The target is an antitoxin Xre/MbcA/ParS-like toxin-binding domain-containing protein from Gammaproteobacteria.

Target sequence: MRRGIVRRVADLALQIEPDRQRVLQWIVYTRLPVRGGKTTFELACNGQGERVLMLLHGLLAQPGQRPAQLPAMP

Starting nanobody binder, numbered sequentially along the chain: EVQLVESGGGVVQPGGSLRLSCAASGFTISGYAMYWYRQAAGIERELIASINNVDSAAYVDSVKGRFTISRDNSENTMYLQMNSLRAEDTGLYYCAAINPRSLFRGGNFYWGQGTLVTVSS

In silico complex, binder last:
Amino acid sequence: MRRGIVRRVADLALQIEPDRQRVLQWIVYTRLPVRGGKTTFELACNGQGERVLMLLHGLLAQPGQRPAQLPAMP
Amino acid sequence: EVQLVESGGGVVQPGGSLRLSCAASGFTISGYAMYWYRQAAGIERELIASINNVDSAAYVDSVKGRFTISRDNSENTMYLQMNSLRAEDTGLYYCAAINPRSLFRGGNFYWGQGTLVTVSS
């Protein structure tokens, strides 16, 4: 469960920041203004990773939309 | 100078409504992620609503269906419409903003000073 939510966070973060190293550093070390200044990793461990997804959705032009079907892939 | 100023707080009975405003100066809100947080006494400040640059909104479960976040780019102002207020909604309400490009690059959130909402009979 925690591993799944961290992957979902990373997938969204990469839509905003394409540098994988920055995303990884951000997930592990950056304290967020969500519930007590915790990191993404700490929030995921506490079952609160959905709060990070909510923060990231505020940054996206098209947050969290799931395709209804798979288009032709590149 | 960048500044966010919240207003619209007050005392209201349970079941009542309030509309909060967050007026921004020193930057244009249209390109920013904007958020509402609240802080009840003895509790850490919590994120309750977000709105992105194409006006897509997200909410925590405790406010879904009762609160609506919106913004008016021509007035450089964000809003929170609060309906069906409950005693547990009492607290300081803060707006926050961040440039999406800066979140992963050491950028800081801008914060207002808060507006007090008291829901009491």
């Amino acid at each position: 469960m925690r591993r799944g939510i961290v992957r979902r966070v990373a997938d969204l973060a990469l839509q905003i920041e394409p540098d994988r190293q920055r995303v990884l550093q951000w997930i592990v070390y950056t304290r967020l203004p969500v519930r007590g200044g915790k990191t993404t990793f700490e929030l995921a461990c506490n079952g609160q990773g959905e709060r990070v997804l909510m923060l990231l959705h505020g940054l996206l032009a098209q947050p969290g939309q799931r395709p209804a079907q798979l288009p032709a892939m590149p | 100078e960048v500044q966010l100023v919240e207003s619209g707080g007050g005392v209201v009975q349970p079941g009542g409504s309030l509309r909060l405003s967050c007026a921004a100066s020193g930057f244009t809100i249209s390109g920013y992620a904007m958020y509402w947080y609240r802080q009840a006494a003895g509790i850490e400040r919590e994120l309750i609503a977000s709105i992105n640059n194409v006006d897509s909104a997200a909410y925590v479960d405790s406010v879904k269906g009762r609160f609506t976040i919106s913004r008016d780019n021509s007035e450089n102002t964000m809003y929170l419409q609060m309906n069906s207020l409950r005693a547990e909604d009492t607290g300081l309400y803060y707006c926050a903003a961040i440039n999406p490009r800066s979140l992963f690059r050491g950028g800081n959130f801008y914060w207002g000073q808060g507006t007090l909402v008291t829901v009491s009979s």

All structures and outcomes here are computed rather than measured, so real binding may differ.

## Mutant 1: L103F

L103F is predicted to strengthen binding. In the binder's CDR3 loop, Leu103 rests against target Trp26 and Leu59. Phenylalanine keeps both and also reaches target Leu55, suggesting that the larger ring fills this hydrophobic patch better. The replacement is carried forward.

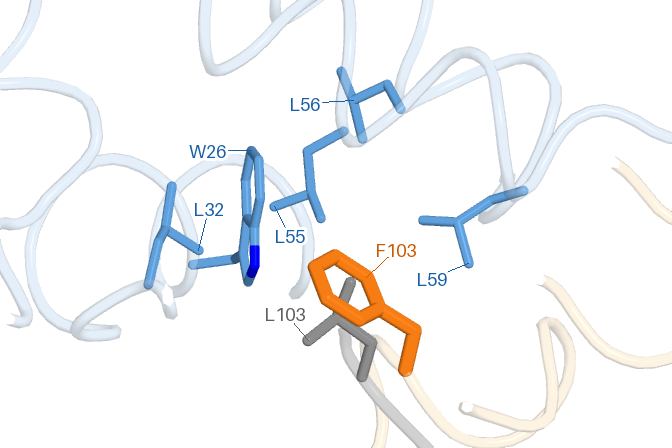
L103F, with the old side chain gray, the new one orange, and target residues including Trp26, Leu55 and Leu59 blue. Only one of the repeated predictions is pictured each time, with dashes for its possible hydrogen bonds; the text counts only contacts that most of the models share.

## Mutant 2: N52D

Against the best design so far, N52D loses on predicted binding. Asn52, in CDR2, touches target Gly58 and Leu60 and hydrogen-bonds to the Leu60 backbone. Aspartate keeps only Gly58. Its charged side chain cannot donate a hydrogen bond, which may explain the loss in this setting.

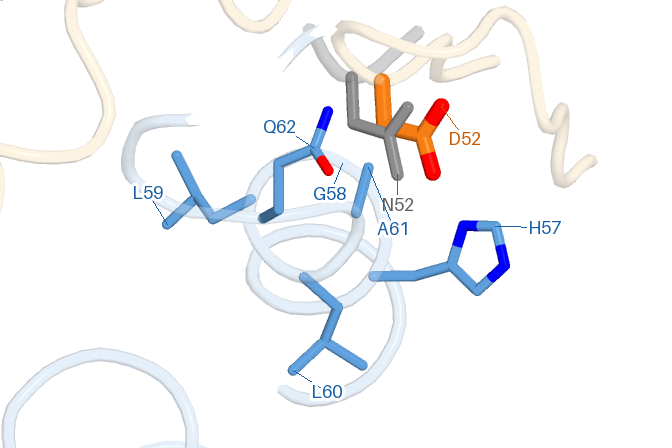
N52D beside the target stretch from His57 to Gln62.

## Mutant 3: A33G/A58I

The binder bearing A33G/A58I is expected to stick about as well as the best design so far. In CDR1, glycine gives up most of Ala33's contact with target Gly58 and Leu59. In CDR2, Ile58 keeps alanine's contact with target His57 and adds Met54. Gains and losses may cancel, and ties are not carried forward.

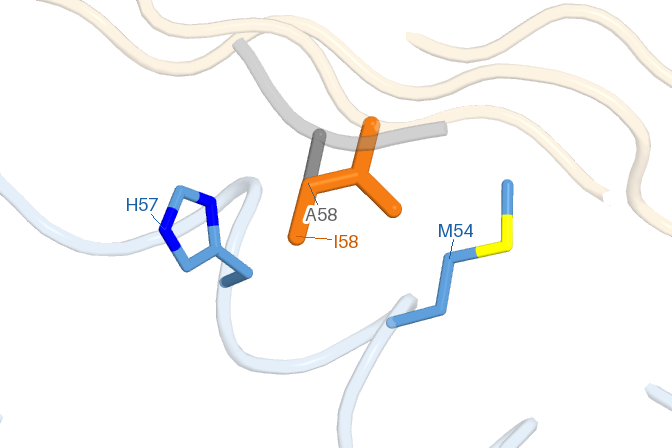
A58I with target Met54 and His57.

## Mutant 4: N99P/R105Y

N99P/R105Y weakens modelled binding. In CDR3, Arg105 forms a salt bridge with target Glu17 but lies near the like charge of target Arg22. Tyrosine touches both and hydrogen-bonds to Glu17. Binder position 99 has no lasting target contact either way, though proline could constrain the loop. This pair alone cannot show which replacement is responsible.

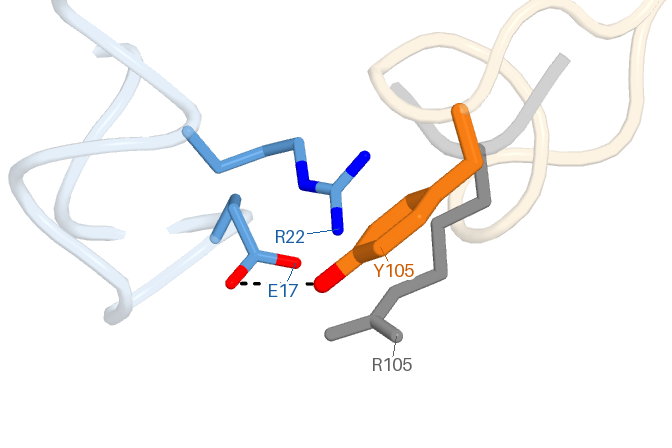
R105Y with target Glu17 and Arg22, the old binder overlaid on the new pose.

## Mutant 5: N52D/R101W

N52D/R101W is predicted to lose heavily to the best design so far. Asp52 again drops the hydrogen bond to target Leu60. In CDR3, tryptophan meets target Arg66, whereas Arg101 has no regular partner. The loss is larger than with N52D alone, suggesting that tryptophan adds a cost that its contact does not explain.

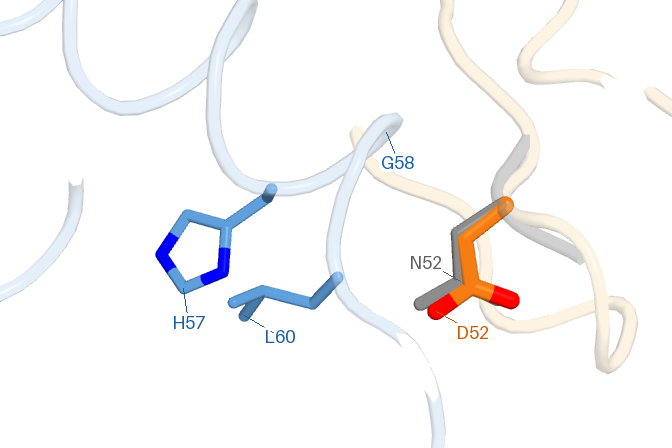
N52D with target His57, Gly58 and Leu60, the old binder overlaid on the new pose.

## Mutant 6: S50R/P100L

With S50R/P100L, the binder is expected to stick far worse than the best design so far. Ser50 in CDR2 hydrogen-bonds to the backbone of target Met54, and Pro100 in CDR3 leans on target Leu59. The mutant cannot be placed reliably on the target, so its contacts are unknown. Arginine may crowd the interface, or losing proline may loosen the loop.

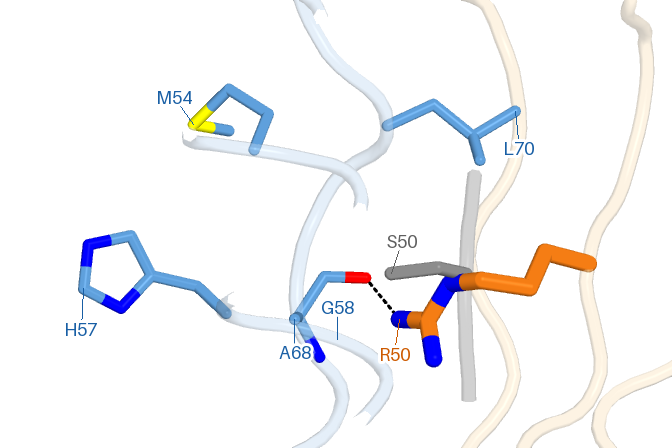
S50R with target residues including Met54, His57 and Gly58.

## Mutant 7: A33G/F103I

A33G/F103I leaves predicted binding about unchanged. Gly33 again only grazes the target. Ile103 retains target Trp26 and Leu59 and loses Leu55, but its backbone gains a hydrogen bond to Trp26. Binder Asn52 also gains one to the backbone of target His57. These bonds may offset the reduced packing.

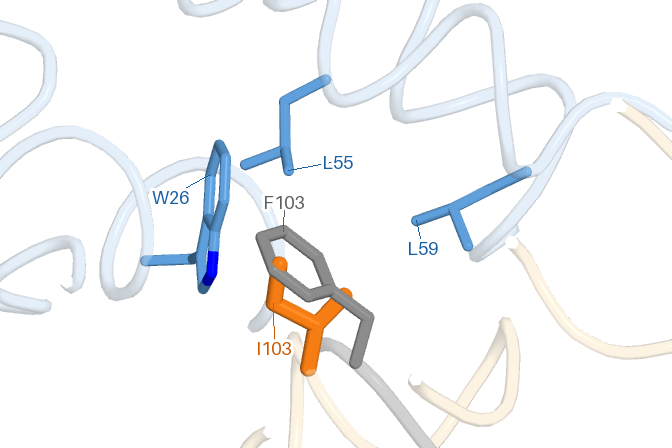
F103I with target Trp26, Leu55 and Leu59, the old binder overlaid on the new pose.

## Mutant 8: M34L

Against the best design so far, M34L likely ties on computed binding. Neither side chain at this CDR1 position makes sustained contact with the target. The position usually faces a nanobody's core, where a similar hydrophobic residue is often tolerated.

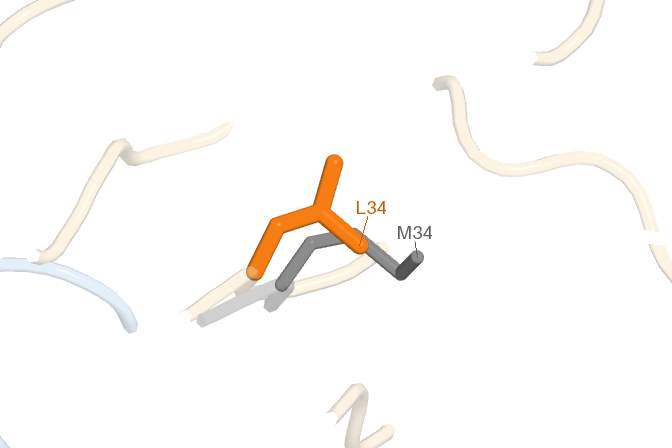
M34L, with no target residue near enough to draw.

## Mutant 9: N52A/D55G

The N52A/D55G binder is predicted to hold on about as well as the best design so far. Ala52 keeps target Gly58 but loses Leu60 and its hydrogen bond, while position 55, also in CDR2, stays without a stable partner. Since Asp52 loses the same bond and fares worse, either its charge matters or D55G compensates here.

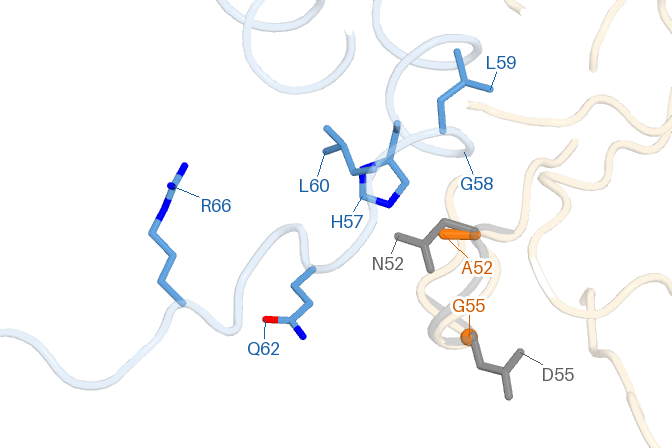
N52A/D55G with target residues including Gly58 and Leu60.

## Mutant 10: A33G/R105Y

A33G/R105Y strengthens predicted binding, and both replacements join L103F. Gly33 largely withdraws from target Gly58 and Leu59. Tyr105 trades the salt bridge with target Glu17 for a hydrogen bond and packing, and removes a positive charge beside target Arg22. Binder Phe103 also gains target Leu32.

Relief of repulsion is a plausible benefit, which would implicate proline in mutant 4. However, neither replacement is tested alone, so the credit belongs to the pair.

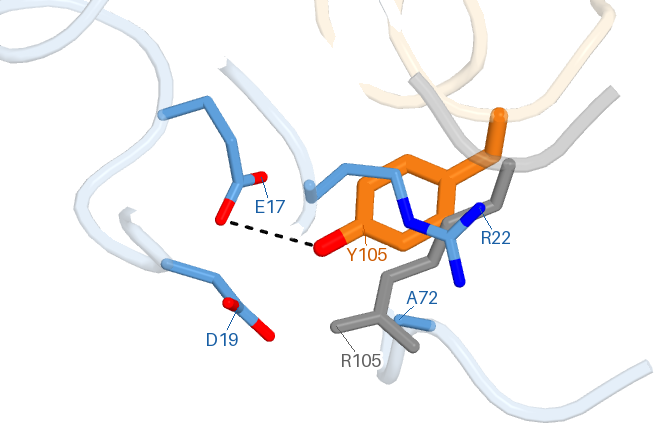
R105Y with target Glu17, Asp19, Arg22 and Ala72.

## Mutant 11: Y105F

Y105F is predicted to tie with the best design so far. Phenylalanine loses the hydrogen bond to target Glu17 but still lies against Glu17 and Arg22. Because only a hydroxyl is removed, this is a clean comparison, and it suggests that the bond contributes little. Tyr105 stays.

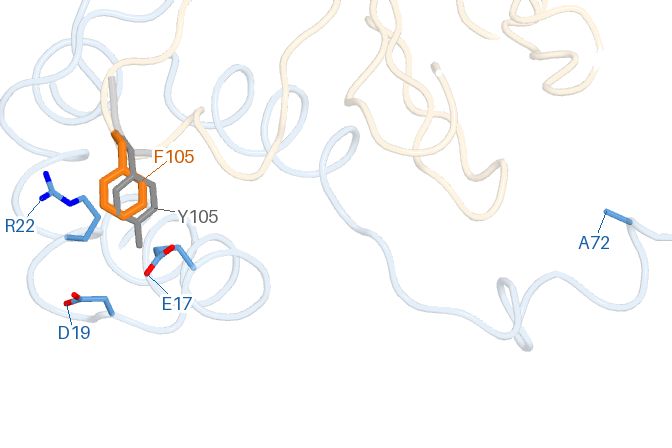
Y105F with target Glu17, Asp19, Arg22 and Ala72.

## Mutant 12: V54F/I98W

The binder bearing V54F/I98W is expected to stick about as well as the best design so far. In CDR2, Val54 touches target Gln62, while phenylalanine spans Leu60 to Pro63. In CDR3, Ile98 brushes target Leu59, while tryptophan meets Pro33. Meanwhile, binder Phe103 and Phe109 both lose target Leu55, so the added bulk seems to redistribute packing without improving it.

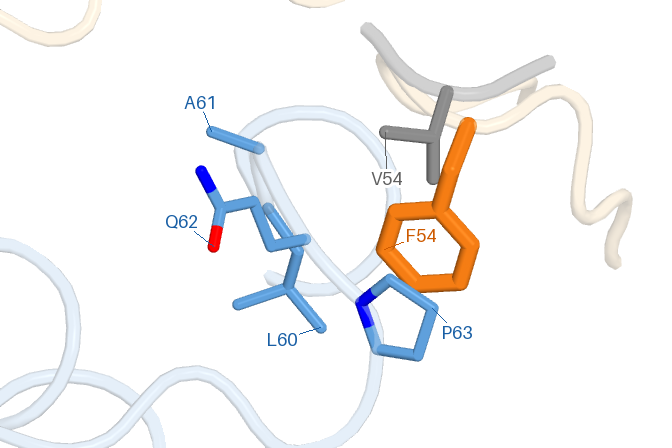
V54F along target Leu60, Ala61, Gln62 and Pro63.

## Mutant 13: N52T

N52T weakens computed binding. In the best design so far, Asn52 now hydrogen-bonds to the backbone of target His57 and touches Gly58 and Leu60. Threonine merely rests against His57. Its shorter, branched side chain may fit this stretch less well.

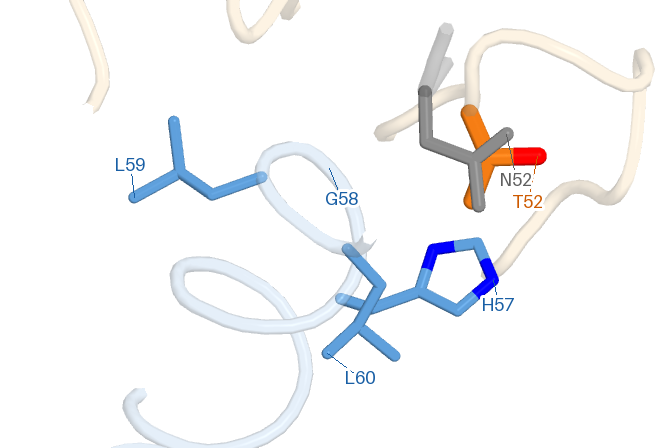
N52T beside target His57 through Leu60.

## Mutant 14: F103I/Y105S

Against the best design so far, F103I/Y105S loses on predicted binding. Ile103 gives up target Leu32 and gains a backbone hydrogen bond to Trp26. Ser105 loses target Glu17 and scarcely reaches Arg22. Since F103I is part of an earlier tie, removing the ring at 105 is the likelier cause, though it is not isolated.

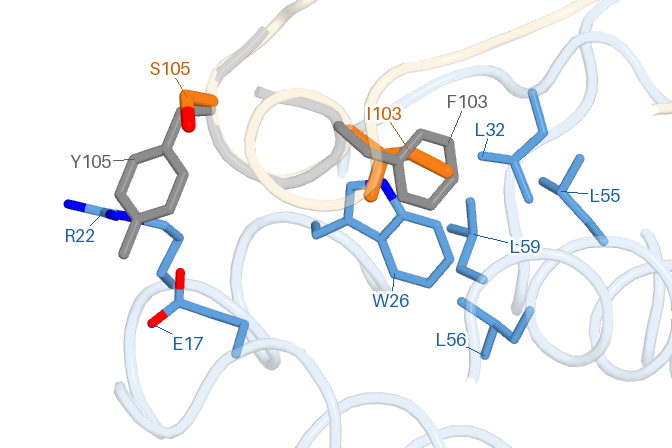
F103I/Y105S with target residues including Glu17, Arg22, Trp26 and Leu32.

## Mutant 15: N52D/A57G

The N52D/A57G binder is predicted to stick better than the best design so far, and both replacements are kept. Asp52 gives up asparagine's hydrogen bond and touches only target His57, which binder position 57 skims both before and after. Next door, binder Asn53 gains a hydrogen bond to the backbone of target Leu60.

Recall that N52D alone loses in mutant 2. Glycine may let CDR2 settle differently, but the binder has also acquired A33G/R105Y since then. A replacement has to be judged in its surroundings.

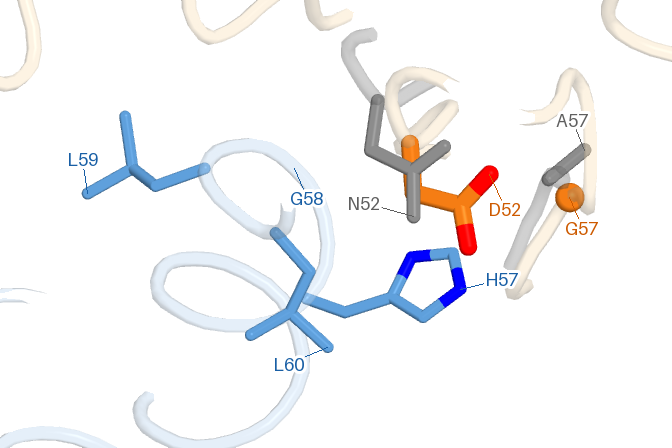
N52D/A57G beside target His57 through Leu60.

## Mutant 16: D55H/R101W

D55H/R101W is expected to weaken binding and is dropped. Binder position 55 remains free of lasting target contact, and Trp101 again reaches target Arg66 where arginine has no partner. In the framework, Tyr37 loses its packing and hydrogen bond with target Pro33, and Glu44 loses target Arg35. These distant losses may outweigh the gain.

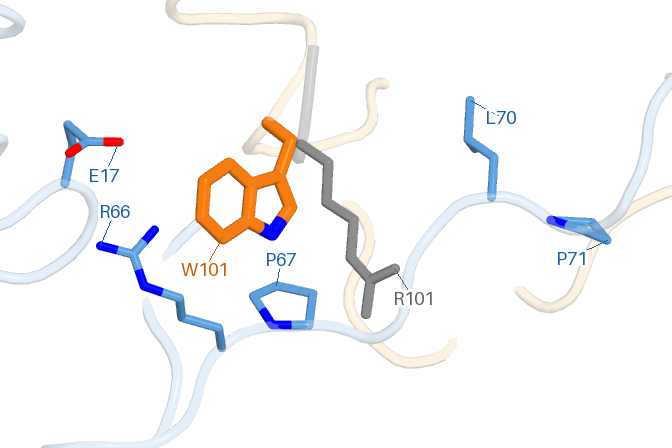
R101W with target residues including Arg66, Pro67 and Leu70.

## What the predictions favor

The best design overall is mutant 15, carrying A33G/N52D/A57G/L103F/R105Y. Its predicted binding is far better than the starting binder's, with moderate confidence in the modelled interface.

Final sequence: EVQLVESGGGVVQPGGSLRLSCAASGFTISGYGMYWYRQAAGIERELIASIDNVDSGAYVDSVKGRFTISRDNSENTMYLQMNSLRAEDTGLYYCAAINPRSFFYGGNFYWGQGTLVTVSS

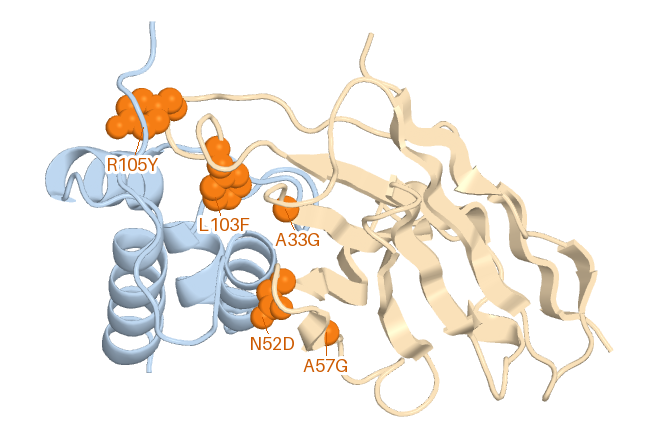
The final complex, with the target pale blue, the binder pale orange, and side chains that differ from the start as orange spheres.

The predictions favor an aromatic CDR3 over the target's hydrophobic surface. Phe103 covers target Trp26, Leu32 and Leu59, while the unchanged Phe104 lies against Ala13, Ile16, Trp26 and Leu56. At binder position 105, an uncharged ring, either tyrosine or phenylalanine, suits target Glu17 and Arg22.

Along target Met54 to Leu60, the modelled binder grips the backbone through hydrogen bonds from Tyr35, Ser50 and Asn53. Binder Tyr37, Phe109 and Trp111 gather around target Pro33. None of these is varied alone, so their importance is inferred from contacts.

The predictions support keeping binder Gly33 with Tyr105, and Asp52 with Gly57, as pairs. They argue against Thr52, both mutants containing Trp101, and the pairs S50R/P100L, N99P/R105Y and F103I/Y105S. They also give no reward for bulk that wins new contacts while giving up existing ones at target Leu55 or Pro33.